# Helical minibinder candidates against the ATP synthase epsilon subunit of Chloroflexota

The target was the F1 subunit epsilon of ATP synthase from Chloroflexota. Its chosen site poses a mixed chemical problem. Greasy side chains on neighbouring strands (Ile8, Ile41, Phe69, Leu80) call for nonpolar cover, but acidic residues (Glu6, Asp71, Glu82) lie among them, and a loop from Ala9 to Ile13 exposes backbone polar groups. A binder must bury the first without leaving the others unanswered.

Target sequence: MALRLEIIAAEKIIFEGEVESLVAPGIDGQLGILPKHATLITVLQAGELRYRTTGTGSDVQKLYINSGFLDVQADHVAALIEVTATE

The starting design was a 65-residue helical minibinder that met this site with its first and fourth helices.

Starting design: DEEEDEEEYAEKLKKKKRQILARIMEIYGFSKLLKMMSYEELEKYVDTLSVKEFVEFFKKIIEAQ

Structure prediction before any mutation:
Amino acid sequence: MALRLEIIAAEKIIFEGEVESLVAPGIDGQLGILPKHATLITVLQAGELRYRTTGTGSDVQKLYINSGFLDVQADHVAALIEVTATE
Amino acid sequence: DEEEDEEEYAEKLKKKKRQILARIMEIYGFSKLLKMMSYEELEKYVDTLSVKEFVEFFKKIIEAQ
């Protein structure tokens, strides 16, 4: 079972695909999103967005963001984010 | 063709902001906001917002609930 994740930035789509899980920097702390999560719409604060892609074993992808909006509906997750410049 | 990708992406981003707006309205209602402006006016306003501005706008509205 997997989530369909879209990570959408101002300039491009950062990621689009299936993931096993997502951890996002919510207002009150880290939010863990798994398949069949209840409907959730919330703001993300500055921090690290982490997601584990399917079929990659233990690999975790990381993205630093300044702010964002997380929309969770059924097995679909959209994150509309402002990316922090990395490196 | 690839330069048109920037305009195509801008349309895709606009559609995504409108989709999230629709979900926000379905879940939170915000009937008071909709009495102040039509949904179409709200969509057009959201179209002008950067991602940062979009987040800040709805952060305040959601937290006020």

Every structure and every effect on binding described here came from a prediction model's scoring of the interface; nothing was measured, and whether any design truly binds is unknown. Each candidate was compared with the working design, the best found up to that point.

## 1. K17S

This swap replaced Lys17 on helix 1, which only grazed target Leu80, with serine. The candidate ranked far lower, and the starting design remained the working design. The model no longer placed residue 17 reliably against the target. So slight a contact does not explain so large a drop; the swap did, however, remove both length and positive charge.

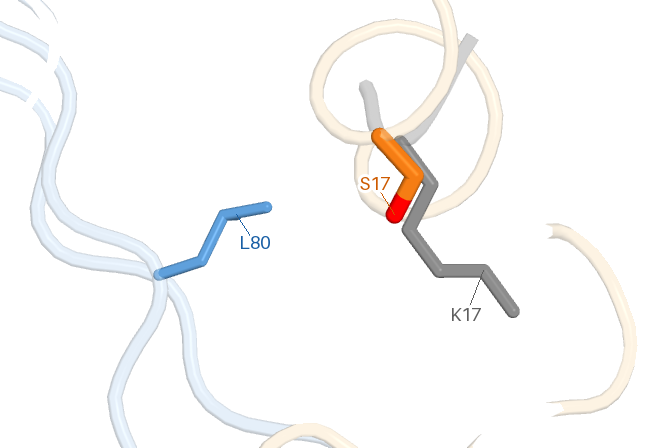
Close-up of K17S beside target Leu80, with the old side chain in gray, the new one in orange and the target in blue. Throughout, dashed lines are the polar contacts of just the one model drawn; the discussion ignores those that don't recur across predictions.

## 2. K12Q and K52R

Two swaps were made together. Lys12 on helix 1 rested against target Ile13, and Lys52 on helix 4 lay along target Glu82. Predicted binding was essentially unchanged, and neither swap was kept. Gln12 had only a marginal contact with Ile13, whereas Arg52 formed a salt bridge with Glu82. A weaker contact at one position may have offset the added charge pairing at the other.

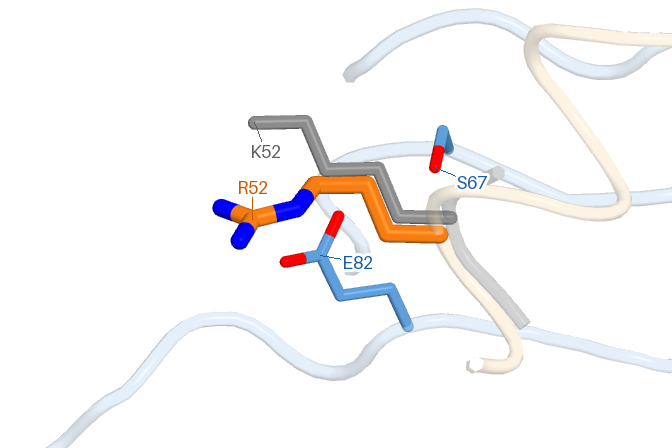
Close-up of K52R near target Ser67 and Glu82.

## 3. K16Q, I27Q and K44E

On helix 1, Lys16 paired with target Glu6 and covered Ile8, while Ile27 sat against target Thr39 and Ile41. Lys44, on helix 3, had no lasting contact with the target. With all three swapped, the candidate scored level with the working design, which was retained. Gln16 kept Ile8 but lost the salt bridge; Gln27 gave up Thr39 but hydrogen-bonded to the backbone of Ile41. Binder Lys12 now paired with Glu6, which may have made up for the charge lost at position 16.

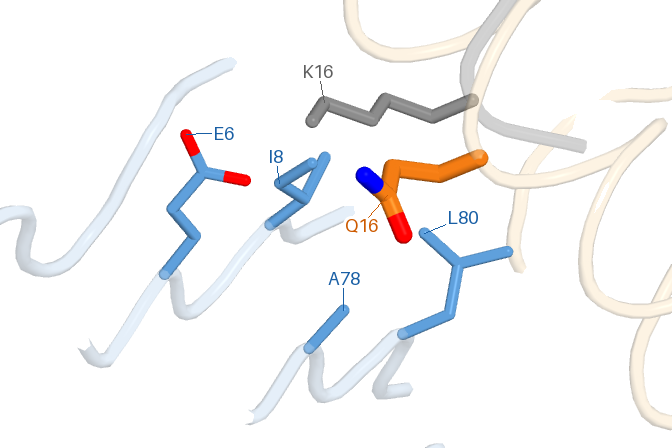
Close-up of K16Q near target Glu6, Ile8, Ala78 and Leu80.

## 4. K16D, Y28H and K59H

Lys16 again gave way, this time to aspartate. Tyr28, on the same helix, hydrogen-bonded to the backbone of target Ile41 and lay against that residue; Lys59, on helix 4, contacted target Val43. Computed binding went down, and the swaps were dropped. Asp16 still touched Ile8 but sat near Glu6, His28 had little hold on Ile41, and His59 kept Val43. Two negative charges close together probably hurt, though the weakened contact at position 28 could equally have contributed.

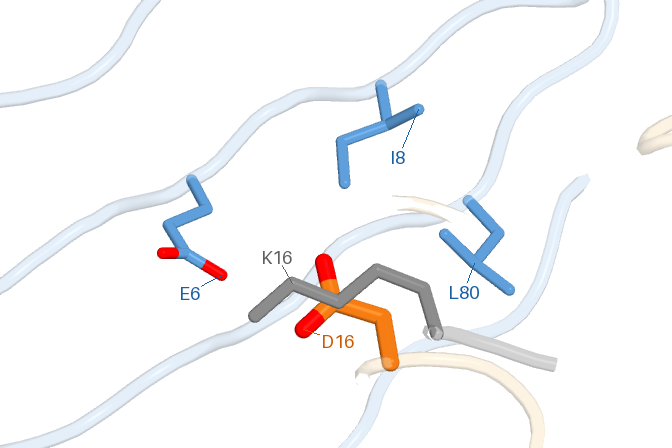
Close-up of K16D near target Glu6, Ile8 and Leu80.

## 5. K12F and I27Y

Both swaps placed aromatic rings on helix 1. Lys12 had touched target Ile13, and Ile27 had touched Thr39 and Ile41. This candidate ranked higher and became the working design. Phe12 covered Ile8 as well as Ile13, and Tyr27 added Leu40 to the two residues already met by isoleucine. The larger nonpolar surfaces probably suited this greasy stretch, although the two swaps were not tested apart.

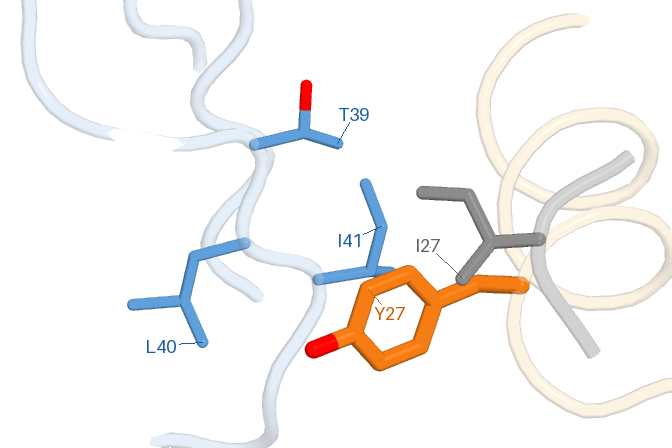
Close-up of I27Y against target Thr39, Leu40 and Ile41.

## 6. I20V, I24M, V51I and V55A

These four swaps adjusted nonpolar side chains on both contacting helices. Ile20 met target Phe69 and Leu80; Ile24 met Phe69; Val51 met Ala10, Leu80 and Ile81; Val55 met Ser67 and Gly68. Predicted binding was improved, and all four were carried forward. Val20 kept its contacts, Met24 also reached Ile41, Ile51 extended to Glu82, and Ala55 lay against Gly68 and Phe69. The gain came despite the loss of the Lys16–Glu6 salt bridge. Better-matched side-chain sizes are a plausible cause, but no single swap can be credited.

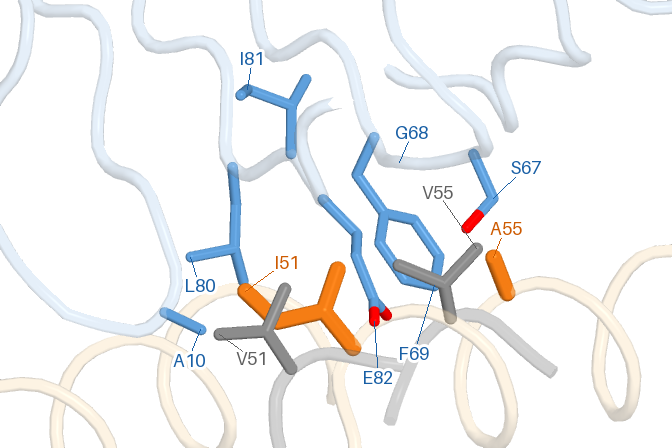
Close-up of V51I and V55A near target Ala10, Ser67, Gly68, Phe69, Leu80, Ile81 and Glu82.

## 7. R23Y, S50P and I62M

Arg23 on helix 1 formed a salt bridge with target Asp71, hydrogen-bonded to Gln73 and lay against Ile41. Ser50, in a loop, came only marginally near Glu82, and Ile62 on helix 4 had a faint contact with Val43. The candidate scored below the working design, which stood. Tyr23 still covered Ile41, Asp71 and Gln73 but lost the salt bridge and hydrogen bond; Pro50 had no lasting contact, and Met62 rested more firmly on Val43. Losing the positive charge opposite Asp71 is a likely contributor, not an isolated one.

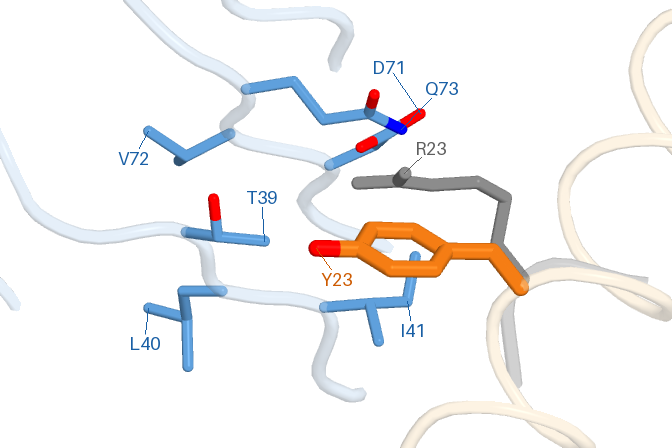
Close-up of R23Y near target Thr39, Leu40, Ile41, Asp71, Val72 and Gln73.

## 8. E4M

This single swap lay in the binder's N-terminal loop, where Glu4 made no lasting contact with the target. The candidate was predicted to strengthen binding, and Met4 joined the working design. The new side chain just brushed target Ile13. A nonpolar residue should suit that neighbour better than a charged one, but so light a contact leaves the explanation tentative.

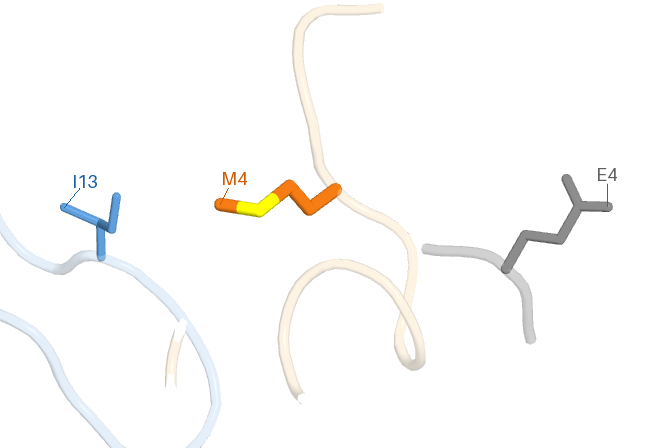
Close-up of E4M near target Ile13, with the old binder laid onto the new pose.

## 9. Y9V, K16M and V20A

All three swaps fell on helix 1. Tyr9 hydrogen-bonded to the backbone of target Ala9 and Lys12 and covered Ala10, Glu11 and Lys12. Lys16 lay on Ile8, and Val20 on Phe69 and Leu80. Computed binding fell sharply, so none was kept. Val9 held only Glu11 and Lys12, Met16 shifted from Ile8 to Leu80, and Ala20 lost Leu80. Valine cannot supply the hydrogen bonds of tyrosine's hydroxyl, which probably mattered, but the shares of the three swaps are unknown.

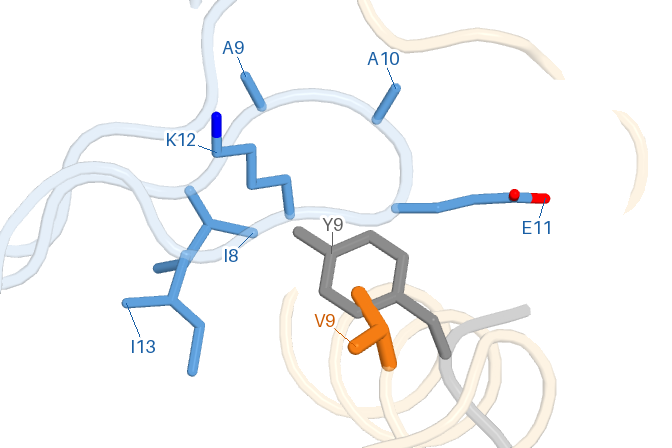
Close-up of Y9V near target Ile8, Ala9, Ala10, Glu11, Lys12 and Ile13.

## 10. D1S

Asp1, at the start of the N-terminal loop, did not contact the target. Its replacement by serine ranked higher and was carried forward. Ser1 did not reach the target either, so the contacts offer no explanation for the gain.

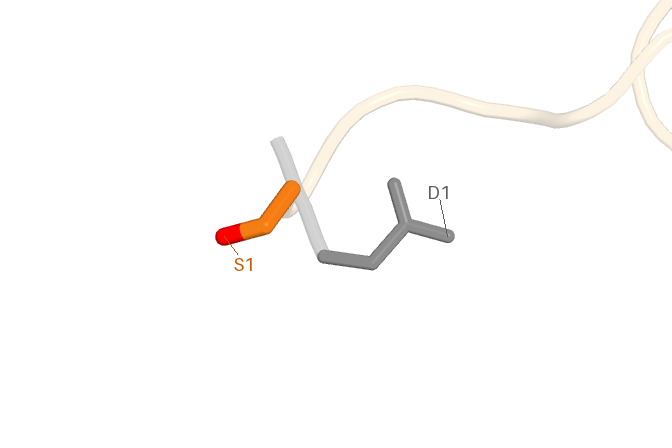
Close-up of D1S, with no target residue close enough to be drawn.

## 11. K52S, F58M and I61A

The helix 4 swaps began with Lys52, which lay along target Glu82 and hydrogen-bonded to it through its own backbone. Phe58 covered target Phe69, while Ile61 had no lasting contact. Predicted binding rose again, and the three swaps entered the working design. Ser52 kept the backbone hydrogen bond and added side-chain hydrogen bonds to Ser67 and Glu82. Met58 still covered Phe69, and Ala61 remained out of contact. The small polar serine seems well suited to these polar neighbours, though its share of the gain was not isolated.

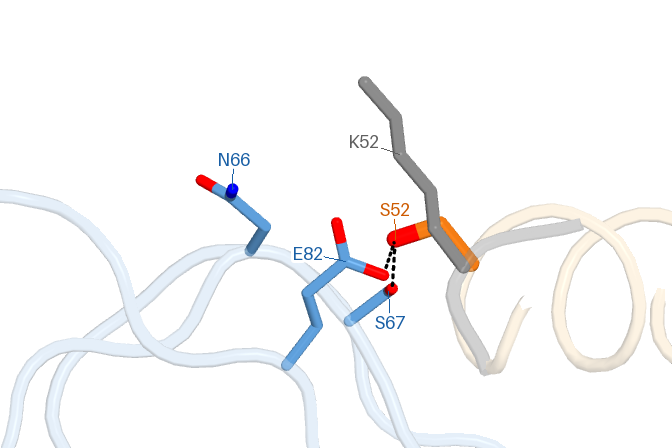
Close-up of K52S near target Asn66, Ser67 and Glu82.

## 12. L13V, Y28F, F54I and M58Y

Leu13 rested on target Ala10, Tyr28 bonded to the backbone of Ile41 and covered its side chain, and Phe54 and Met58 both covered Phe69. The candidate scored far below the working design and was set aside. Val13, Ile54 and Tyr58 kept their partners, but Phe28 lost the hydrogen bond and most of its contact with Ile41. The missing hydroxyl at position 28 is the clearest chemical loss, although the other swaps may have contributed.

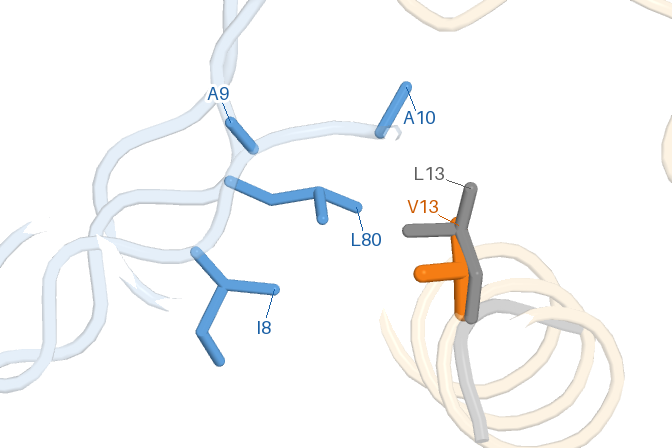
Close-up of L13V near target Ile8, Ala9, Ala10 and Leu80.

## 13. R23Y, Y27I, Y28H and I51L

Here Arg23, with its links to target Ile41, Asp71 and Gln73, was swapped along with Tyr27, which covered Leu40 and Ile41. Also changed were Tyr28, bound to Ile41, and Ile51, which met Ala10, Leu80, Ile81 and Glu82. The candidate ranked far lower, leaving the working design in place. The model found no dependable placement for any of the four new residues. Loss of the arginine's charge and of two aromatic side chains' contacts may have acted together.

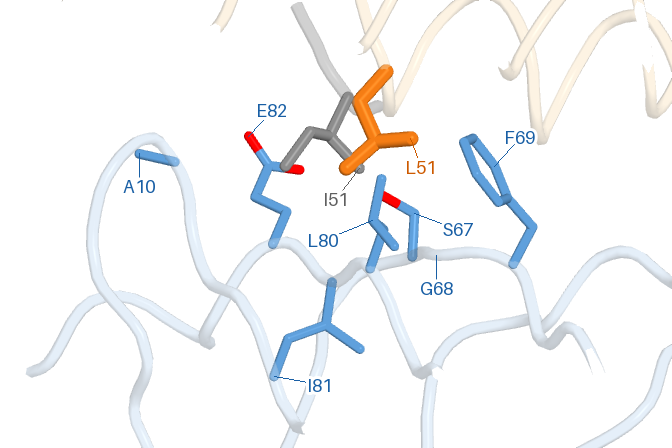
Close-up of I51L near target Ala10, Ser67, Gly68, Phe69, Leu80, Ile81 and Glu82.

## 14. L13R, R23I, Y28E and I62L

Leu13 met target Ala10; Arg23 paired with Asp71 and also engaged Ile41 and Gln73; Tyr28 held Ile41; Ile62 only skimmed Val43. With these four swapped, predicted binding was greatly reduced, and the working design was kept. Again, none of the new side chains was placed with confidence. Removing positive charge near Asp71 is one probable cause among several.

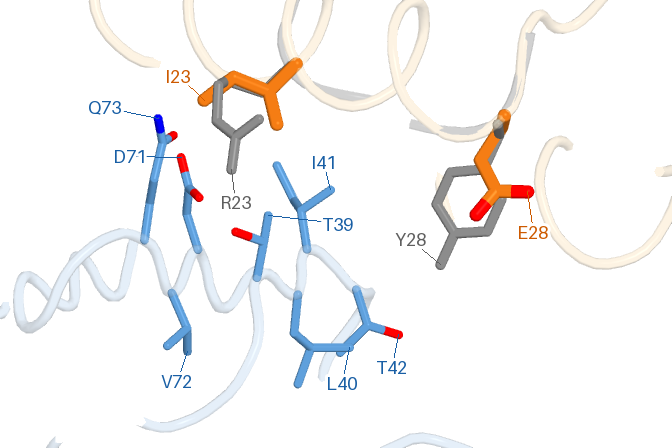
Close-up of R23I and Y28E near target Thr39, Leu40, Ile41, Thr42, Asp71, Val72 and Gln73, with the variant laid onto the earlier design's pose.

## 15. K17D

Lys17, still only skimming target Leu80, was replaced by aspartate. The candidate ranked far below the working design, which did not change. Asp17 had no trustworthy placement. As with serine at this position, the swap shortened the side chain and removed its positive charge, but the contacts do not show why that should matter so much.

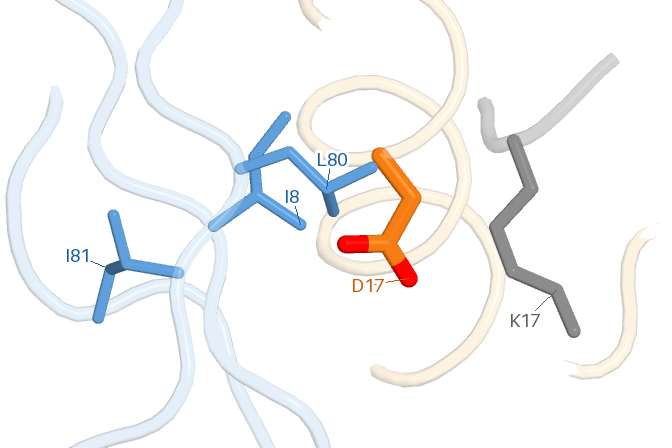
Close-up of K17D near target Ile8, Leu80 and Ile81, with the variant laid onto the earlier design's pose.

## 16. E2N

Glu2, in the N-terminal loop, had no lasting contact with the target. Swapping it for asparagine left predicted binding about where it was, and the swap was not adopted. Asn2 also stayed clear of the target, consistent with the flat result.

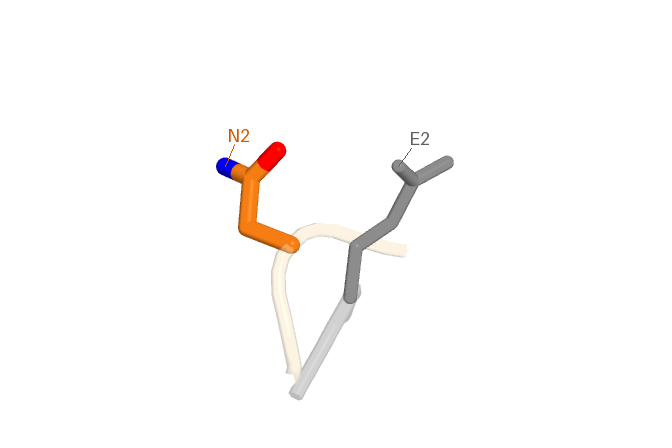
Close-up of E2N, with no target residue close enough to be drawn.

## The final design

The best design overall was the one reached with K52S, F58M and I61A, which also carried D1S, E4M, K12F, I20V, I24M, I27Y, V51I and V55A. It ranked far above the starting design, and its modelled interface was confident.

Final design: SEEMDEEEYAEFLKKKKRQVLARMMEYYGFSKLLKMMSYEELEKYVDTLSISEFAEFMKKAIEAQ

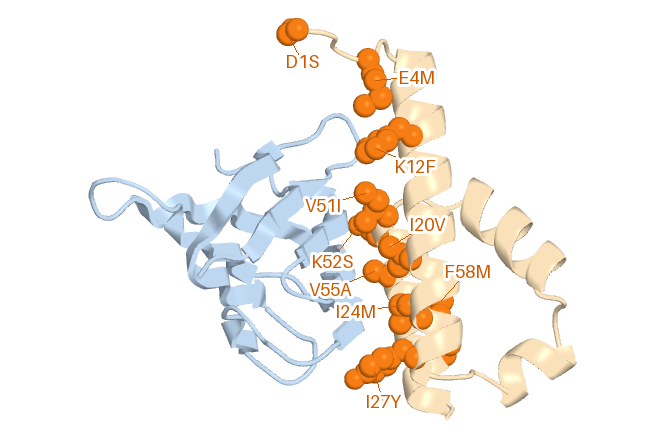
The whole final complex, with the target in pale blue, the binder in pale orange and the side chains that differ from the start as orange spheres.

## What this target wants from a binder

The predictions favor a two-helix interface. On helix 1, they favor tyrosine at position 9 for the exposed loop backbone, phenylalanine at 12 for Ile8 and Ile13, and tyrosine at 27 for Leu40 and Ile41. Tyrosine at 28 combines ring contact with a hydrogen bond to the backbone of Ile41; histidine, phenylalanine and glutamate there all appeared in weaker candidates, though always beside other swaps. Arginine at 23 answers Asp71 and Gln73, and its replacements carry the same caveat.

Medium-sized nonpolar residues suit positions 20 and 24. On helix 4, isoleucine at 51, phenylalanine at 54, alanine at 55 and methionine at 58 cover the greasy centre, while serine at 52 serves Ser67 and Glu82.

The predictions advise against a negative charge at 16, near Glu6, although that evidence came from a combined candidate. They speak more directly against serine or aspartate at 17, each tested alone, even though the reason remains unclear. The N-terminal loop deserves attention too: single swaps at positions 1 and 4 improved the computed result with little or no target contact.